Designing a minibinder for an Aeromonas SH3b domain-containing protein

Target sequence: MRVLLALLSFFAVAVSADEKPQVPYYDWGRCPFEGCTYQQWTTKQEVVARAEPSLAANILFKVPRGQHVEGLTGVVIVEQPGIVKVLKPVTLGYNDKSEGPLLKLKAGEQLYTLASLGEGAMQFWYKGKTYTLDYDYERNQIKYVATPKSQWWVKIRDKQGREGWVAEAKNFAHMDRFE

Starting binder: MVSIREYFGFPNIKRLLQRLIFLADFLKAAGNTEDSDFIQSVVRKVENDPDAEFSKKEMKKVYDKLREKDLSQFQ

Co-folded model of the target and the binder:
Amino acid sequence: MRVLLALLSFFAVAVSADEKPQVPYYDWGRCPFEGCTYQQWTTKQEVVARAEPSLAANILFKVPRGQHVEGLTGVVIVEQPGIVKVLKPVTLGYNDKSEGPLLKLKAGEQLYTLASLGEGAMQFWYKGKTYTLDYDYERNQIKYVATPKSQWWVKIRDKQGREGWVAEAKNFAHMDRFE
Amino acid sequence: MVSIREYFGFPNIKRLLQRLIFLADFLKAAGNTEDSDFIQSVVRKVENDPDAEFSKKEMKKVYDKLREKDLSQFQ
């Protein structure tokens, strides 16, 4: 009898946990800046490739500065969500066409942010749901109160075919279609 | 010479201008008034003429600052 009641209490707590997004949040496959592409990259300095996208993971190999690697994929790990406040009534959408999901918001509402896609779009978390929405609206409609705390890990393959995760994407050149 | 639309491949110039306005604010808040002023000058030219042309070097600078803003979320 008491075990069943404890399980029901646990489920009630889980529903309450939807008041803010759970972290760490993993956005797999993300290339999070304008024109970002997983392609052949060049190391700008020595990089350390690990078994998992974690600083606690075993180091598998290192790649010296000036070497070509294949950028295979990546993940944005959000450790702390961002916060946005709504200053005036606003409808948020994606891609100007207003054919995707719309989020209508009133003045005084608060949302959380997760991963940025780059190119003016971001993941918003509102009342238990994640929305991909444009975020470069006029300053007088929304206010970015706090920036998310997050990391971008990339998985690479070196010229010997070894694969591993690298913590700092700033250590590569040619990561986009503009370089 | 290239228009900003040609360089970025965007169909919607109004959204690009809004992104550049926010970029200028971001740069100014970070203390980079020189780059903020440059971005604002680009915005003004495009507002006056959506087909305004720039050097590829100028557009690369705009892109580099957009990338910097996008990557600023990571430590």
């Amino acid at each position: 009898m008491r075990v069943l009641l404890a399980l029901l209490s646990f489920f009630a707590v889980a529903v309450s946990a939807d008041e803010k997004p759970q972290v760490p949040y993993y956005d797999w496959g993300r290339c999070p800046f304008e024109g970002c592409t997983y392609q052949q990259w060049t190391t700008k300095q020595e990089v350390v490739a690990r078994a998992e996208p974690s600083l606690a993971a075993n180091i598998l190999f290192k790649v010296p500065r000036g070497q070509h690697v294949e950028g295979l994929t990546g993940v944005v790990i959000v450790e702390q969500p961002g916060i946005v406040k709504v200053l005036k009534p606003v409808t948020l959408g994606y891609n100007d066409k207003s054919e995707g999901p719309l989020l209508k918001l009133k003045a005084g509402e608060q949302l959380y942010t997760l991963a940025s896609l780059g190119e003016g779009a971001m993941q918003f978390w509102y009342k238990g749901k994640t929305y991909t929405l444009d975020y470069d609206y006029e300053r007088n409609q929304i206010k970015y109160v706090a920036t998310p705390k997050s990391q971008w890990w990339v998985k690479i393959r070196d010229k010997q075919g070894r694969e591993g995760w690298v913590a700092e994407a700033k250590n590569f050149a040619h990561m986009d279609r503009f370089e | 010479m290239v228009s900003i639309r040609e360089y970025f491949g965007f169909p919607n110039i109004k959204r690009l201008l809004q992104r550049l306005i926010f970029l200028a604010d971001f740069l100014k808040a970070a203390g980079n008034t020189e780059d903020s002023d440059f971005i604002q000058s680009v915005v003004r030219k495009v507002e006056n003429d959506p087909d305004a042309e720039f050097s590829k070097k100028e557009m690369k600078k705009v892109y580099d600052k957009l990338r910097e803003k996008d990557l600023s979320q990571f430590q």

All structures and binding changes here are computed predictions, not laboratory measurements.

1. Binder Arg67 and Asp70 flank target Phe33; Arg67 pairs with target Glu179, and Asp70 hydrogen-bonds to target Glu34's backbone. How does R67K with D70Y compare with the template (the best design so far)? Result: It probably underperforms. Lys67 keeps its salt bridge, but Tyr70 loses the hydrogen bond, which its added packing may not offset.

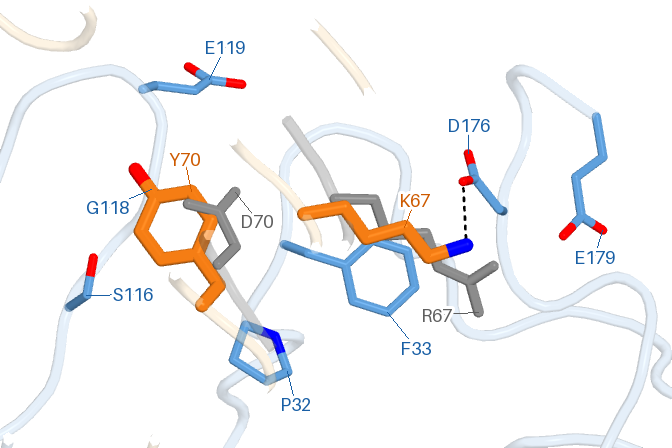
R67K and D70Y near target Phe33 and Glu179, with old side chains gray, new ones orange and target residues blue. Throughout, dashed lines are the polar contacts of just the one model drawn; the discussion ignores those that don't recur across predictions.

2. Binder Phe8 rests on target Phe178, and Arg67 on target Phe33. How would binding shift with F8W and R67M? Result: It would likely weaken greatly. No reliable complex emerges, so contacts offer no explanation.

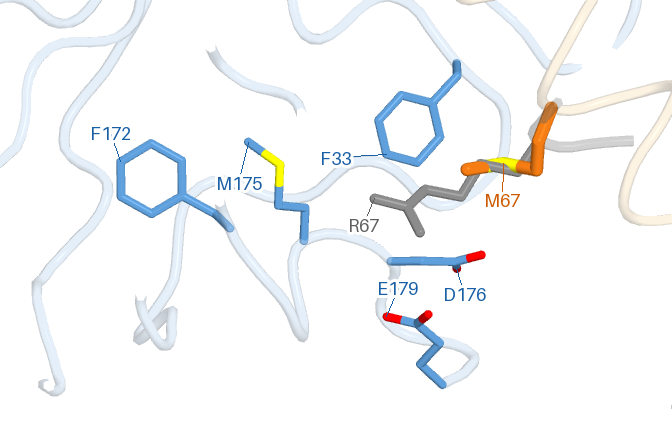
R67M near target Phe33 and Glu179.

3. From those same contacts, does F8M with R67M improve binding? Result: No, predicted binding falls sharply, again without a dependable pose. Both designs replace Phe8 and Arg67, leaving their roles unseparated.

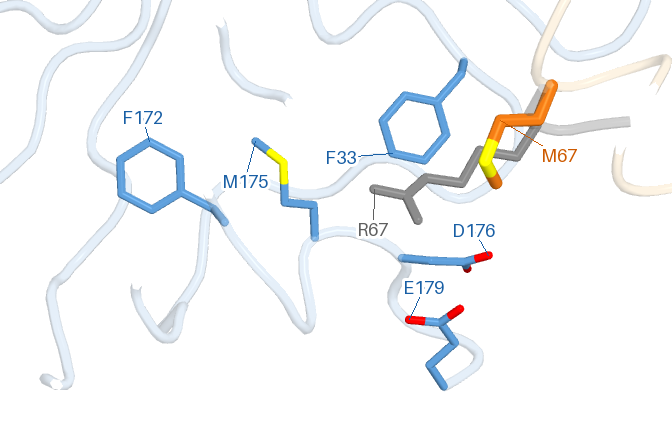
R67M beside target Phe33, Asp176 and Glu179.

4. Binder Tyr63 contacts target Glu34, Asp176 and Phe178, while Gln73 hydrogen-bonds to target Ser116's backbone. How does Y63H with Q73F compare? Result: It probably outperforms the template, and replaces it. His63 preserves tyrosine's contacts. Phe73 lies against target Ser116, Met122, Tyr135, Thr147 and Pro148, plausibly burying more nonpolar surface.

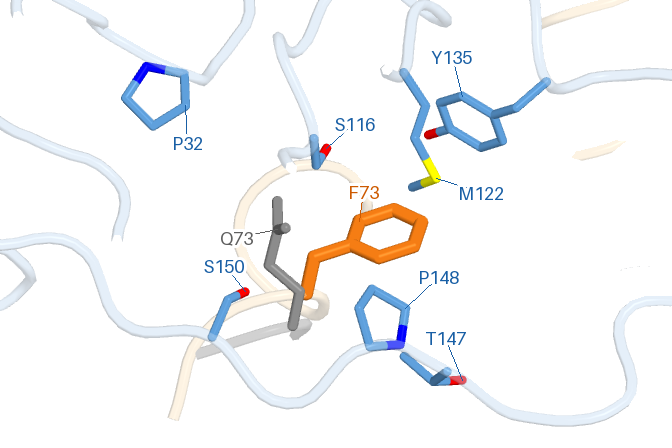
Q73F among target Met122, Tyr135 and Pro148.

5. Binder Asp70 hydrogen-bonds to the target backbone at Glu34 and Glu119; Phe74 nestles among target Pro32, Val76 and Trp152. How would binding shift with D70T and F74A? Result: It would likely weaken greatly. Thr70 bonds to target Tyr135 instead, and Ala74 only grazes the surface, apparently leaving a hydrophobic site unfilled.

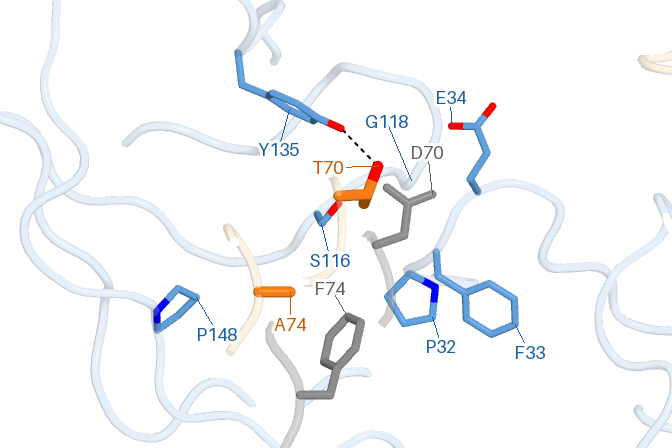
D70T and F74A near target Pro32, Phe33 and Tyr135.

6. Binder Arg19 pairs with target Glu34, whose backbone Asp70 binds. Does R19F with D70E improve binding? Result: No, predicted binding declines steeply. Glu70 keeps the backbone bonds and adds target Gly120. Phe19 reaches target Tyr135 and Asp136, but losing a positive charge in this acidic region may be costly.

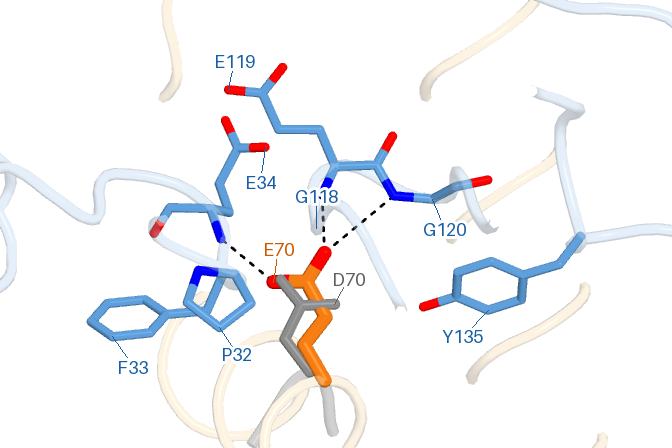
D70E beside target Glu34, Glu119 and Gly120.

7. Binder Phe22 lies along target Asp136 through Glu138, and Leu66 has no lasting partner. How does F22M with L66K compare? Result: It probably outperforms the template, and is carried forward. Met22 retains only Asp136, while Lys66 forms a salt bridge with target Glu34. Charge complementarity may help, though neither substitution is isolated.

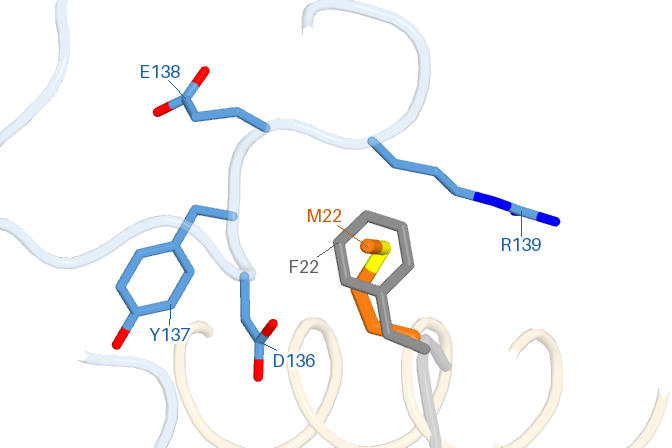
F22M beside target Asp136 and Tyr137.

8. Binder Arg15 pairs with target Asp134; His63 hydrogen-bonds to target Asp176 and touches Phe178. How would binding shift with R15N and H63I? Result: It would likely weaken. Both replacements make only glancing contact, and isoleucine's side chain cannot hydrogen-bond, suggesting that the lost polar contacts matter.

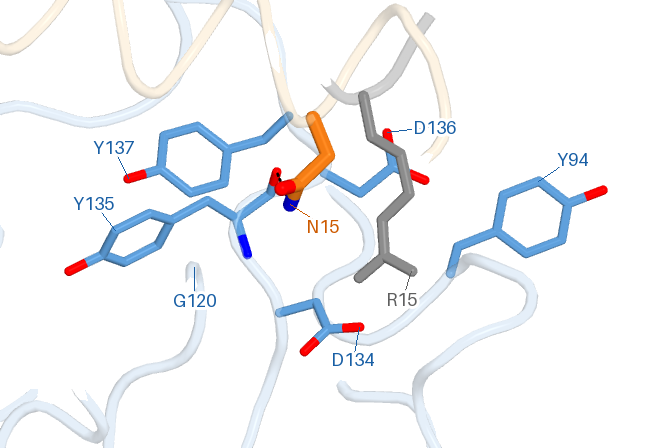
R15N near target Asp134 and Tyr135.

9. Binder Phe8 meets target Phe178, and Phe74 occupies the site by target Val76 and Trp152. Does F8I with F74K improve binding? Result: No, predicted binding drops sharply. Neither replacement finds a stable partner, and the binder repositions. Charged lysine probably suits Phe74's largely nonpolar site poorly.

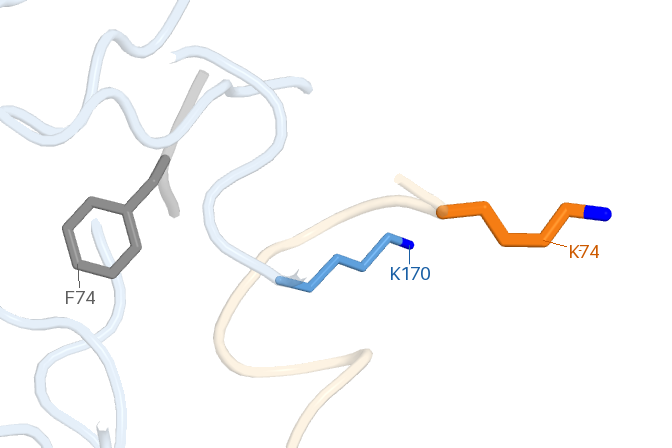
F74K near target Lys170, with the template superimposed on this design's pose.

10. Binder Arg15 and Arg67 form salt bridges with target Asp134 and Asp176, respectively. How does R15Y with R67I compare? Result: It probably matches the template, which stays. Tyr15 lies against target Asn95 and Asp96; Ile67 touches target Phe33 and Asp176. Packing may compensate for the bridges, so neither seems essential.

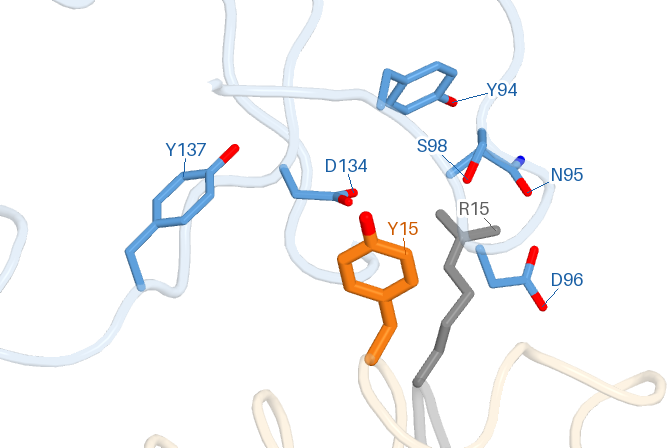
R15Y near target Asn95, Asp96 and Asp134.

11. Binder Met59 has no consistent partner, while Phe73 covers target Met122, Tyr135 and Pro148. How would binding shift with M59K and F73Q? Result: It would likely weaken. Lys59 remains unengaged, and Gln73 keeps only a backbone bond to target Ser150. Together with design 4, this suggests the ring's packing helps.

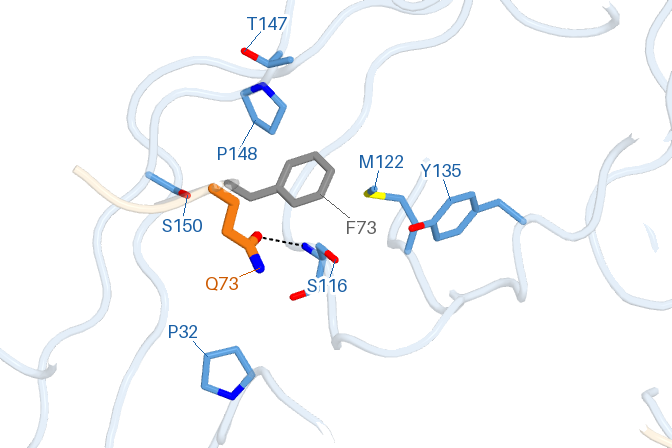
F73Q among target Met122, Tyr135 and Ser150.

12. Binder Asn12 hydrogen-bonds to target Tyr94, and Leu71 touches target Phe33, Trp152 and Lys170. Does N12S with L71Y improve binding? Result: No, predicted binding declines greatly. Ser12 loses the bond, while Tyr71 keeps leucine's partners. The contacts hardly explain so large a drop.

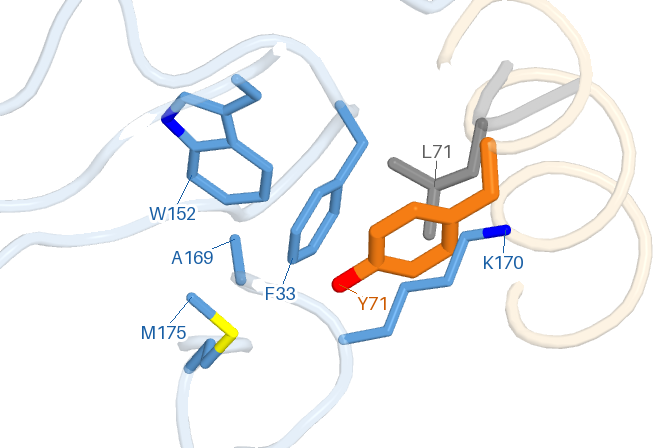
L71Y between target Phe33 and Trp152.

13. Binder Asn12 bonds to target Tyr94, and Arg67 contacts target Phe33 and Asp176. How does N12Q with R67Y compare? Result: It probably falls far below the template. Gln12 merely brushes target Asp96, and Tyr67 keeps only Phe33. Since design 10 tolerates losing Arg67's charge, tyrosine's shape or Asn12's removal seems a likelier cause.

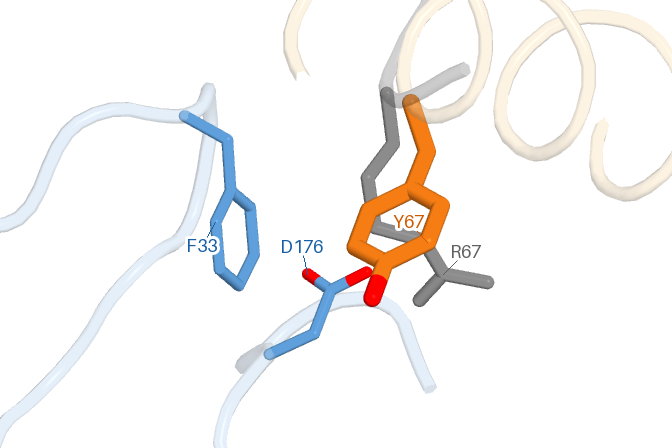
R67Y near target Phe33 and Asp176.

14. Binder Ile21 touches target Arg139, and Asp70 hydrogen-bonds to target Glu119's backbone. How would binding shift with I21K and D70E? Result: It would probably strengthen, making this the template. Lys21 has no regular partner, but the longer Glu70 bonds to target backbone at Glu34, Glu119 and Gly120, perhaps outweighing repulsion from Glu34's side chain. This casts suspicion on R19F in design 6.

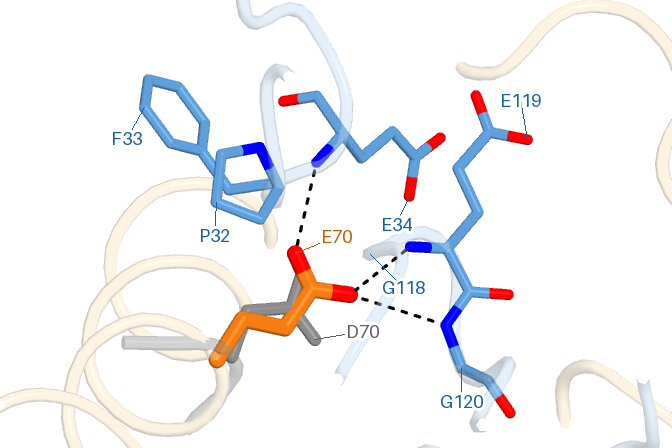
D70E near target Phe33, Glu34, Glu119 and Gly120.

15. Binder Gln18 lies against target Asp136 and Tyr137, hydrogen-bonding to the latter's backbone; Lys65 lacks a steady partner. Does Q18N with K65L improve binding? Result: No, predicted binding falls steeply. Leu65 stays unengaged, and Asn18 scarcely reaches that loop, perhaps because it is one carbon shorter.

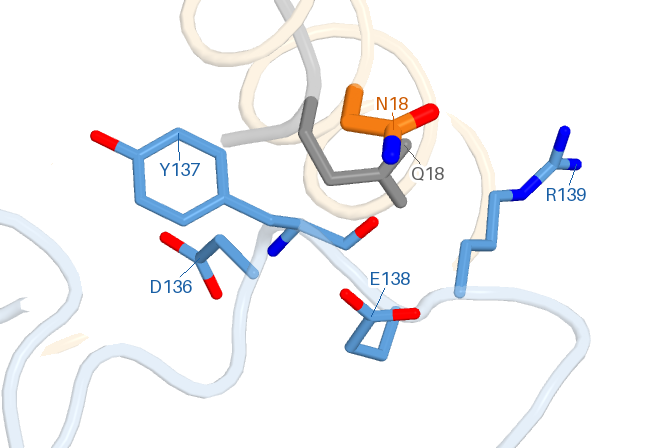
Q18N beside target Asp136 and Tyr137.

16. Binder Asn12 now only brushes target Asn95 and Asp96, while Gln18 holds target Tyr137. How does N12S with Q18N compare? Result: It probably underperforms by a wide margin. Ser12 barely engages; Asn18 keeps the hydrogen bond but not the packing. Both Asn18 designs lose that packing, a possible shared cause.

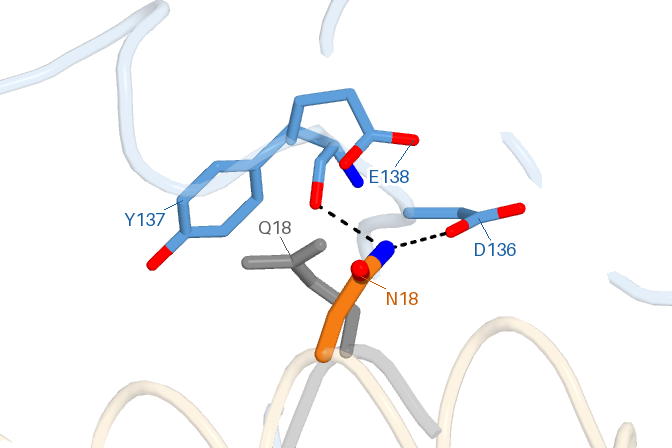
Q18N near target Asp136, Tyr137 and Glu138.

17. Binder Met22 contacts target Asp136, Arg139 and Tyr144, and Gln75 bonds backbone to backbone with target Ser150. How would binding shift with M22F and Q75R? Result: It would likely weaken greatly. Arg75 keeps that bond and pairs with target Glu79. Phe22 lies along target Asp136 through Glu138, while binder Gln18 loses its packing against Tyr137. The rigid ring may crowd this loop, consistent with design 7.

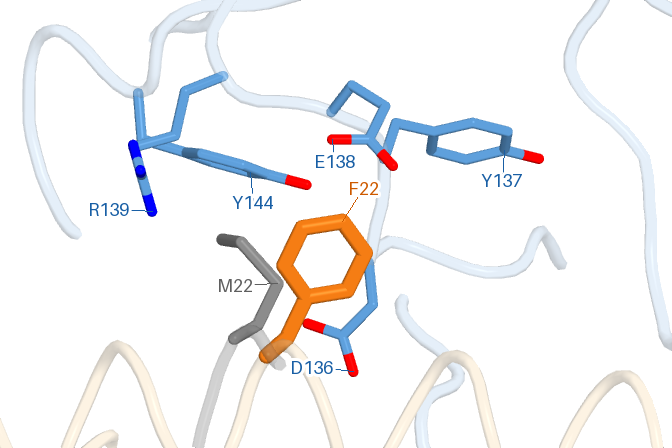
M22F near target Asp136, Tyr137 and Tyr144.

Design 14 is the best overall, predicted to bind far better than the starting binder. It carries I21K, F22M, Y63H, L66K, D70E and Q73F.

Final binder: MVSIREYFGFPNIKRLLQRLKMLADFLKAAGNTEDSDFIQSVVRKVENDPDAEFSKKEMKKVHDKKREKELSFFQ

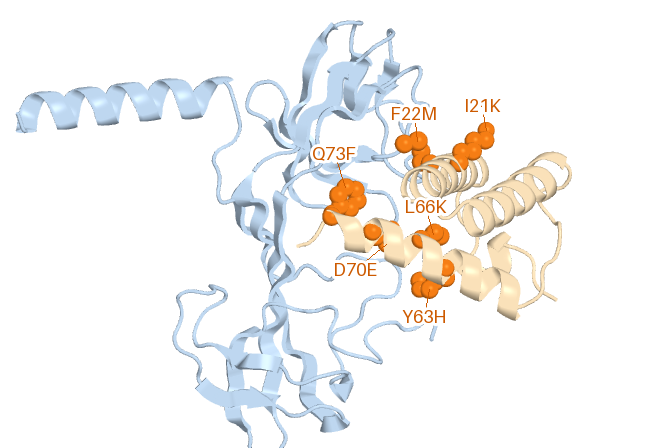
The final complex, with target pale blue, binder pale orange and side chains that differ from the start as orange spheres.

The predictions favor a hydrophobic anchor near the binder's C-terminus: Phe73 against target Met122, Tyr135 and Pro148, Phe74 against target Pro32, Val76 and Trp152, and Leu71 against target Phe33. Around it, they favor binder Glu70 accepting backbone hydrogen bonds, Lys66 pairing with target Glu34, and His63 bonding to target Asp176. Elsewhere, they favor keeping binder Phe8 on target Phe178, Asn12 in its loop, and Gln18, Arg19 and flexible Met22 along the target loop around Asp136.

They disfavor small or polar replacements for binder Phe73 and Phe74, shortening Gln18, aromatics at binder positions 19, 22 and 71, and losing position 70's backbone bonds. Because every design pairs two substitutions, these single-position preferences remain inferences.